# Designing a minibinder for an Acidovorax protein

Our target is a tail specific protease domain-containing protein from an unclassified Acidovorax, possibly just one domain of it.

Target sequence: MATNLKTVLIVRDPDQDRYEAVMIGHPGAGFGLIGALVATADMHAKGSRLTEAIDVNKTTLRDRFEKVLAEKLQAQGYTTARLVLPKDVKEEDMLATARKMGVQADAVLCFRLNGGYVAAGPTSDYFPSVGVKVVLSDQLDKELYADTFSYGYTAPQSKAIHFTSDEQYRFSNIDTLISDPQKTRQGLIAGLDVLATQISLDLKRP

Starting binder sequence: SREGLSREEQRESILSELEEEGRKLILLFKIADGDPSVTDEEIEEVFGDPDDGSFVQSQYRKISDKMLDLEDELEAL

Co-folded model of the target and the binder:
């Protein structure tokens, strides 16, 4: 049948690749505006140190995820192409913008991805946390598939499909996070690979 | 925009927005801790649809980016 061999355009936003180091329940955040400003400044400085330590210039999280997902879909018989959207495209406009850019495909897979390290409390280790939202649409913009995934941390009210992070990637503080940047980077990559694998399985052709 | 306001009015507007982002951060961490006093209506009102696999990280990033931009704007006054 003409529709058995599917072409998929993989579409992503160009958000700057930045690793966050978030401490849930940061001691400063509990006590008004000044405390919130102090907490934000502290976490921003830690995130900057993490980002500088991890060699993001070699491969961004979004580039890695896109490549792994494309390879897995191709292994299942899909033909894939990629499109990186202009800056300032809101999530709700991703599909329409991709259509205006004129790349032909049977379906369009839009994704948004964020990643970094999270400590679940002030005395907790940092562990890798990755989240992705995907939407696959047909040529009439009908939603064929949509899901949200989390690896590592998930908020209690989240409806995301959750995967536990690998325990080998635990770090007691920012100094330990940056002391072995290859291991720290691998902790995020492990999460990306889990999520790309699950999405490819969800999209498996009969 | 703050265009057309006096320097003092611009400062007050920036500080008001910083205060709002600070309140959002406090609420975000309550959500992350599972604080039972936070309702789904409060979450939707402040953050919109929370159906995001990295909700805490993504919302923290938005708050942090805005707070830093506001601080830069305040310094430029």

Every structure and effect we discuss comes from a computer prediction, and none is measured.

## Trial 1: p.Ser54Ala

We begin in the binder's loop before helix 3 with p.Ser54Ala, and predicted affinity rises. Serine only grazes the target's Asn114 and Gly131, whereas alanine settles against Asn114. Nearby, binder Asp51 gains a hydrogen bond to target Ser158. A plain methyl group probably fits here more easily than a hydroxyl that needs a partner. We carry Ala54 forward.

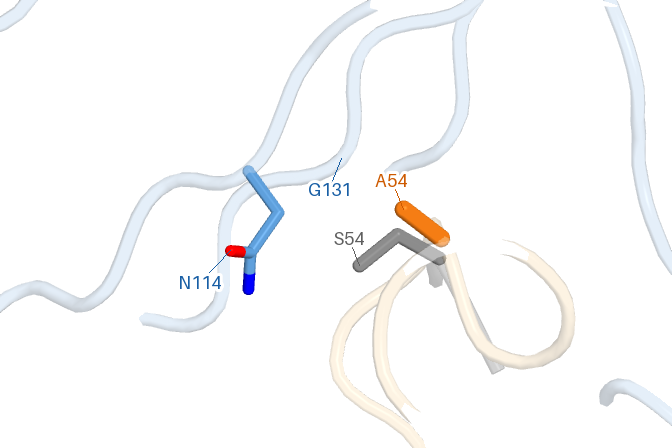
Here is p.Ser54Ala, with the old side chain in gray, the new one in orange, and target Asn114 and Gly131 in blue. In every panel, a dashed line is a polar contact in that particular model; some don't hold up in repeat predictions, and the text doesn't count them.

## Trial 2: p.Asp33Glu

In helix 1, p.Asp33Glu leaves predicted affinity about the same. Aspartate just reaches the target's Ile24, and glutamate, one carbon longer with the same charge, rests against it. So a fuller contact need not make a better design, and we keep Asp33.

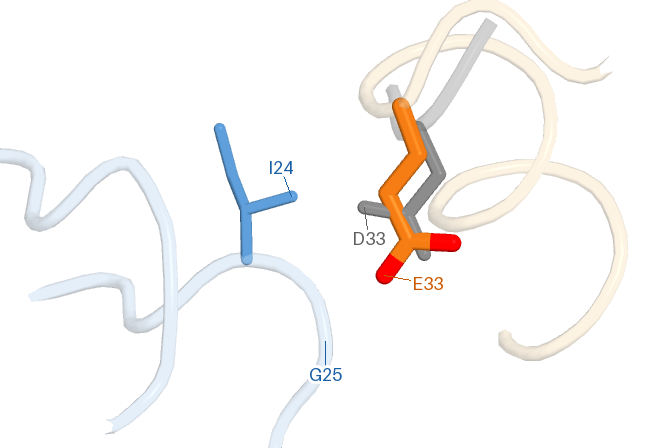
We see p.Asp33Glu beside target Ile24 and Gly25.

## Trial 3: p.Ala54Phe and p.Arg61Ser

Now take p.Ala54Phe in the loop together with p.Arg61Ser in helix 3. The pair ranks worse than the best design so far. Phenylalanine gives up alanine's contact with target Asn114 and only brushes Ser158. Arginine lies against the target's Arg18 and Glu20, while serine offers just a hydrogen bond to Glu20.

Binder Asp51 also loses its hydrogen bond to target Ser158, and binder Asp65 its salt bridge to target Arg18. Either substitution could contribute to the drop, and neither stays.

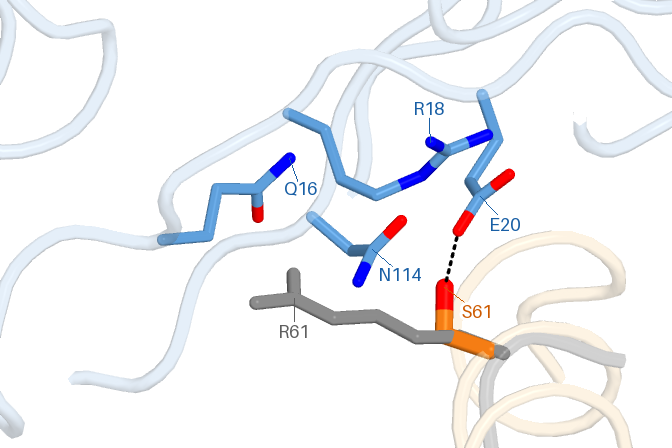
This view shows p.Arg61Ser with target Gln16, Arg18 and Glu20.

## Trial 4: p.Glu19Ile and p.Phe55Gln

With p.Glu19Ile in helix 1 and p.Phe55Gln at the start of helix 3, predicted affinity falls sharply. Position 19 touches target Leu33 either way. Phe55 has no consistent partner, yet glutamine reaches the target's Gly131 and Ser150.

The binder's Asp51 and Asp52 even gain salt bridges to target Lys159 and Lys133, respectively, although Asp51 loses its hydrogen bond to Ser158. These contacts don't explain so large a fall. We drop both substitutions.

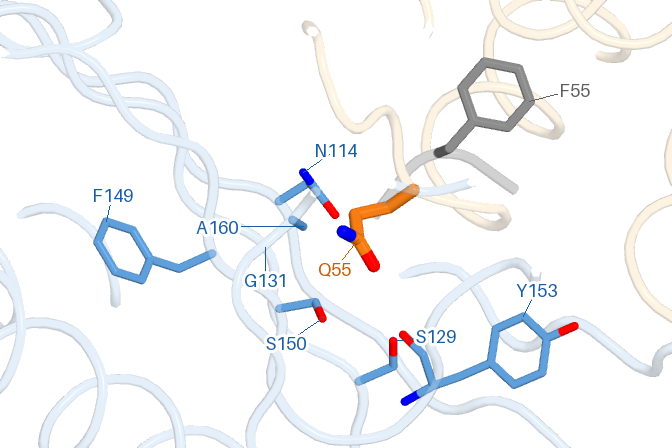
Target Gly131, Ser150 and Tyr153 appear around p.Phe55Gln.

## Trial 5: p.Ala54Phe

On its own, the loop substitution p.Ala54Phe gives a poorer predicted binder. The ring keeps the contact with target Asn114 and adds Gly131, but binder Asp51 trades its hydrogen bond to target Ser158 for packing against Lys159. We can infer that so much bulk disturbs the seating of the loop. Alanine stays.

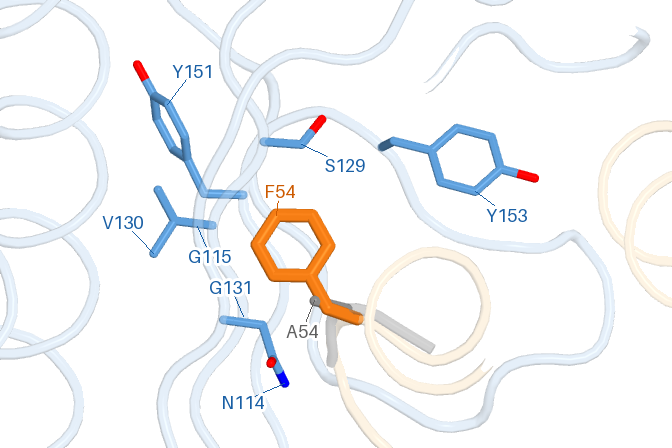
Here p.Ala54Phe is drawn with target Asn114 and Gly131.

## Trial 6: p.Leu25Phe and p.Ala54Val

Combining p.Leu25Phe in helix 1 with p.Ala54Val in the loop makes little difference to the ranking. Leucine touches the target's Ala36, and phenylalanine extends that nonpolar contact to Ala29, Ala39 and Met43. Valine exchanges target Asn114 for Gly131 and Val132, and binder Asp51 again loses its hydrogen bond to target Ser158. A gain may be cancelling a loss, or both substitutions may be neutral. We keep neither.

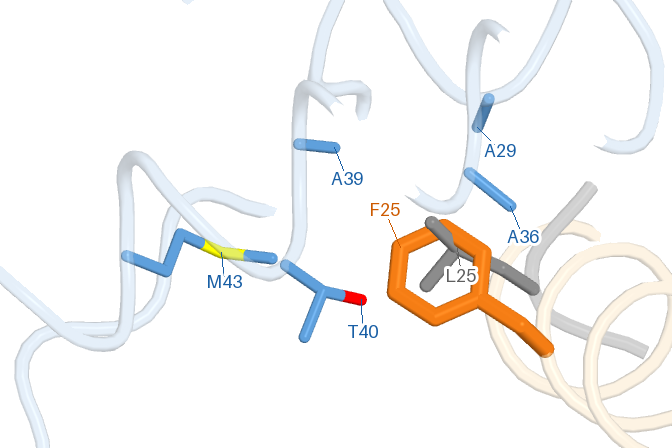
This is p.Leu25Phe among target Ala29, Ala36, Ala39 and Met43.

## Trial 7: p.Arg61Gln and p.Leu68Thr

Two helix 3 substitutions, p.Arg61Gln and p.Leu68Thr, are together strongly disfavored by the calculation. Glutamine stays against target Glu20 and forms a hydrogen bond to Gln16, but lacks arginine's contact with Arg18. Threonine hardly reaches target His44, where leucine sits snugly, though binder Ser64 gains a hydrogen bond there. The cost may lie in removing a positive charge beside Glu20, in losing leucine's nonpolar surface, or both. Arg61 and Leu68 remain.

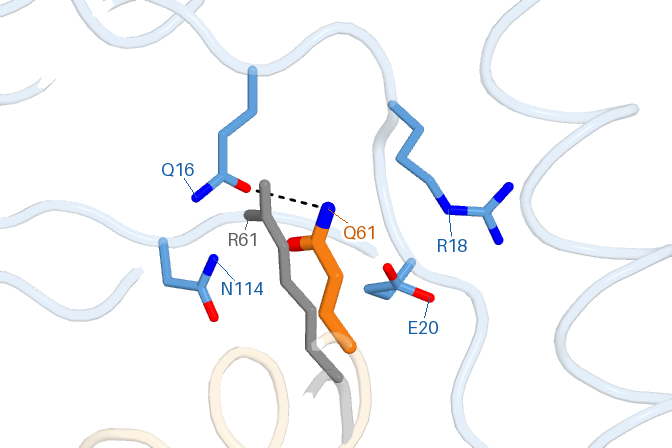
We see p.Arg61Gln near target Gln16, Arg18 and Glu20.

## Trial 8: p.Val56Thr and p.Gln57Ile

Earlier in the same helix come p.Val56Thr and p.Gln57Ile, and predicted affinity is higher. Threonine, shaped much like valine, keeps the contact with target Tyr153. At position 57, glutamine touches target Val118 and forms a hydrogen bond to Ser129. Isoleucine gives up that bond and nestles against Glu20, Gly116 and Val118. Binder Phe55 also finds target Ala155.

A branched, nonpolar side chain plausibly suits the face of these target strands, but we cannot separate the two substitutions. Both join the best design so far.

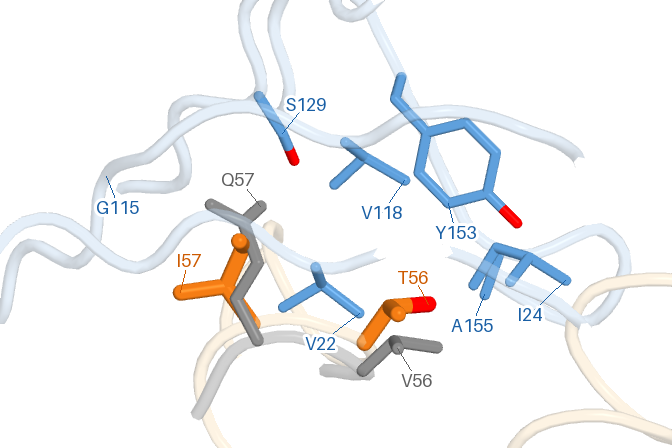
Both p.Gln57Ile and p.Val56Thr are shown with target Val118, Ser129 and Tyr153.

## Trial 9: p.Gly53Ser

Back in the loop, p.Gly53Ser ranks worse. Glycine lies lightly along the target's strands, near Val130, Gly131 and Thr148 through Ser150. Serine instead skims the target loop between Thr154 and Lys159, and binder Phe55 loses target Ala155. Glycine may allow a close approach or a backbone turn that a side chain hinders, and we retain it.

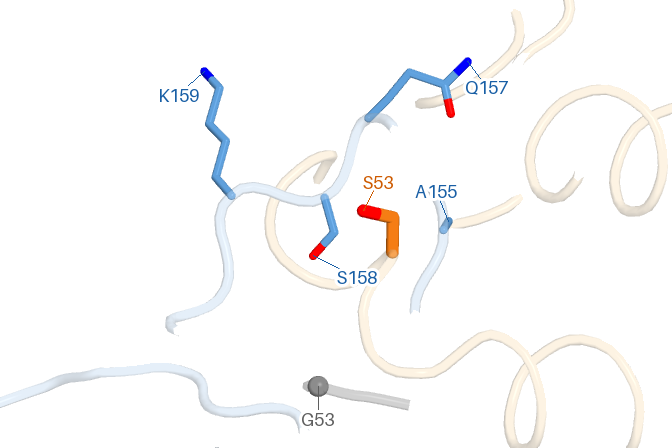
With the old binder laid onto the new pose, p.Gly53Ser appears by target Ala155, Gln157, Ser158 and Lys159.

## Trial 10: p.Gly53Phe

What about a large side chain there, p.Gly53Phe? Predicted affinity is lower. Glycine's light contacts disappear, and the ring finds no lasting partner. Binder Ile57 picks up target Ser129, but binder Tyr60 loses its hydrogen bond to the backbone of target Thr40. The added nonpolar surface seems to buy nothing, so glycine stays.

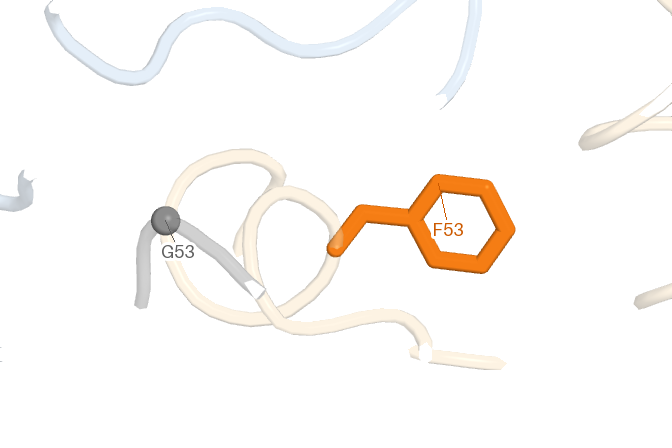
This overlay of the old binder on the new pose shows p.Gly53Phe, with no target residue close enough to draw.

## Trial 11: p.Phe55Arg and p.Asp65Trp

Putting p.Phe55Arg and p.Asp65Trp into helix 3 makes a far poorer predicted binder. Arginine replaces the contact with target Ala155 by a salt bridge to Glu91, but brings its positive charge close to the target's Arg112 and Lys133. Tryptophan spreads over target Gln16, Arg18 and His44 at the price of aspartate's salt bridge to Arg18. Repulsion and the lost charge pair are both reasonable suspects, and we discard the two substitutions.

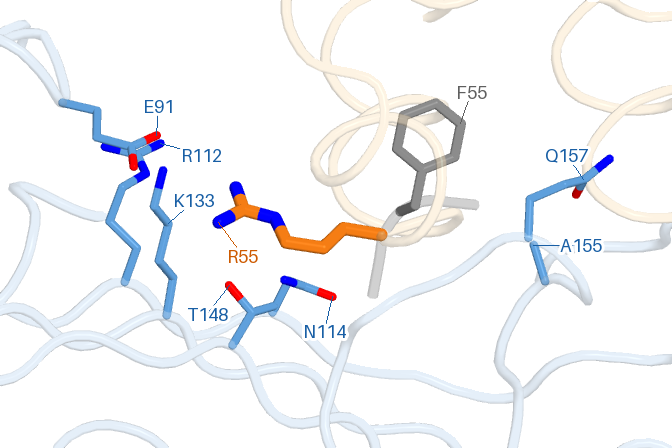
Here is p.Phe55Arg with target Glu91, Arg112, Lys133 and Ala155.

## Trial 12: p.Glu71Ala

Toward the far end of helix 3, p.Glu71Ala is favored by the calculation. Both side chains rest on the target's Leu37, but alanine does so without bringing a charge to a nonpolar neighbor, and it is an excellent helix former. Either property could help. Binder Tyr60 also gains a hydrogen bond to the backbone of target His44. We carry Ala71 forward.

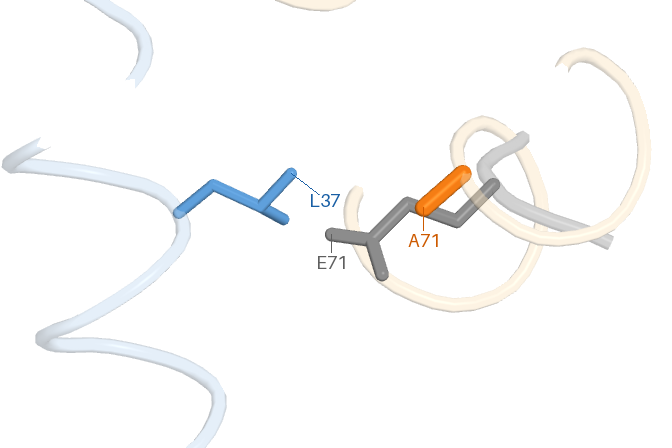
Target Leu37 is shown next to p.Glu71Ala.

## Trial 13: p.Gly53Phe and p.Arg61Gly

Next we pair p.Gly53Phe in the loop with p.Arg61Gly in helix 3, and the design ranks far worse. Phenylalanine leaves glycine's place along the target strands for Ala155 and Ser158. Arg61 makes a salt bridge to target Glu20 and a hydrogen bond to the backbone of Arg18, while glycine scarcely meets Glu20.

Since p.Gly53Phe alone costs less, albeit in a slightly different design, losing the arginine probably adds to the damage. Glycine also tends to loosen helices. Neither substitution is kept.

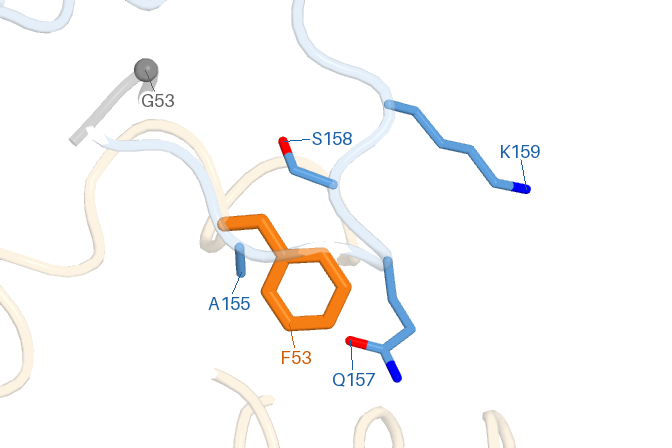
We see p.Gly53Phe near target Ala155 and Ser158, with the old binder superimposed on the new pose.

## Trial 14: p.Gly53Ala and p.Tyr60Lys

When p.Gly53Ala in the loop accompanies p.Tyr60Lys in helix 3, predicted affinity is much lower. Tyrosine fits against the target's Glu20, Val22 and Met43 and forms hydrogen bonds to the backbone of Thr40 and His44. Lysine only grazes Thr40 and Met43, alanine only grazes target Ala155, and the binder shifts its pose. A flexible, charged chain seems a poor replacement for that ring, although the loop substitution may share the blame. We set both aside.

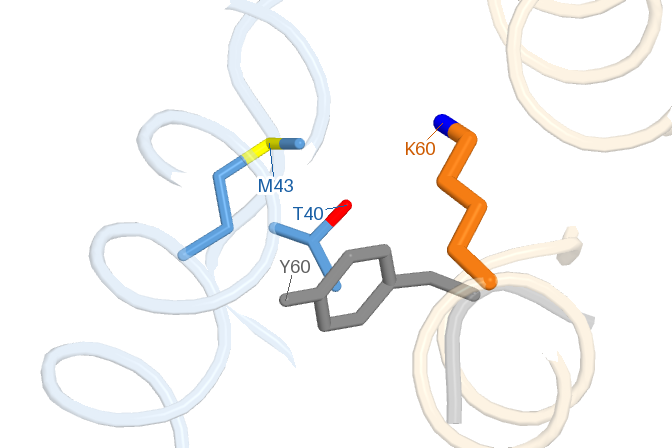
Target Thr40 and Met43 accompany p.Tyr60Lys, with the old binder laid onto the new pose.

## Trial 15: p.Gly53Ala

Taken alone, p.Gly53Ala is disfavored by the calculation. Alanine makes no stable contact in place of glycine's light ones, and binder Phe55 comes away from target Ala155 and Gln157. New hydrogen bonds elsewhere, including one from the backbone of binder Ala32 to target Tyr153, don't compensate. Even a methyl group appears to be too much, so we keep glycine. The milder fall also suggests that p.Tyr60Lys adds its own penalty in the previous trial.

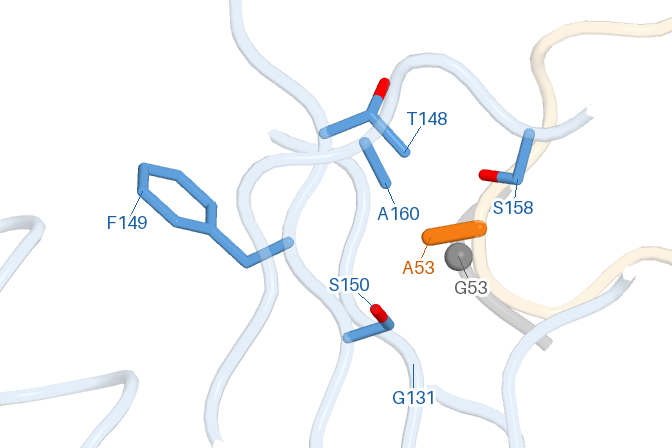
This view places p.Gly53Ala beside target Gly131, Thr148, Phe149 and Ser150.

## Trial 16: p.Ile43Tyr

In helix 2 we have p.Ile43Tyr, and predicted affinity falls. Tyrosine leans on target Gln157, which isoleucine hardly reaches. Meanwhile, helix 1 rearranges its contacts, and the binder's Ala54 and Phe55 lose target Asn114 and Ala155, respectively. The larger residue may gain its own contact at the expense of the wider fit. Ile43 stays.

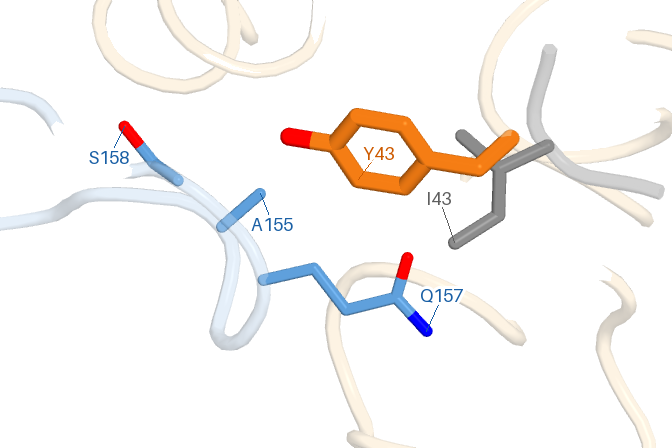
Here p.Ile43Tyr is drawn with target Ala155, Gln157 and Ser158.

## What this target wants from a binder

The best design overall comes from trial 12 and carries p.Ser54Ala, p.Val56Thr, p.Gln57Ile and p.Glu71Ala. It ranks far better than the start, and its interface is predicted with confidence.

Final binder sequence: SREGLSREEQRESILSELEEEGRKLILLFKIADGDPSVTDEEIEEVFGDPDDGAFTISQYRKISDKMLDLADELEAL

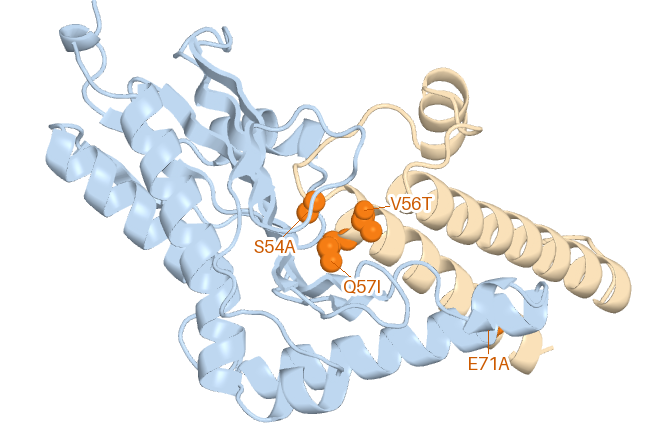
The whole final complex shows the target in pale blue, the binder in pale orange, and the side chains that differ from the start as orange spheres.

The predictions favor an interface built mainly on binder helix 3. They favor tyrosine at 60, whose ring and hydroxyl allow both packing and hydrogen bonding, and arginine at 61 opposite target Glu20. Threonine at 56 and nonpolar isoleucine at 57 are favored as a pair, against target Tyr153 and Val118, as is a small, uncharged alanine at 71 against target Leu37.

The preferred design also keeps acidic Asp65 opposite target Arg18, aromatic Phe55 on target Ala155, and nonpolar Leu68 on target His44, though we see these changed only in pairs. From helix 1, Phe29, which is never varied, covers target Met23 through His26.

In the binder's loop, the predictions favor small residues: glycine at 53, where serine, alanine and phenylalanine all rank worse, and alanine at 54 against target Asn114. They argue against aromatic bulk at 43 or 54 and, less directly, against glutamine or arginine at 55, lysine at 60, or giving up Arg61. Throughout, an added contact alone is no assurance of higher predicted affinity.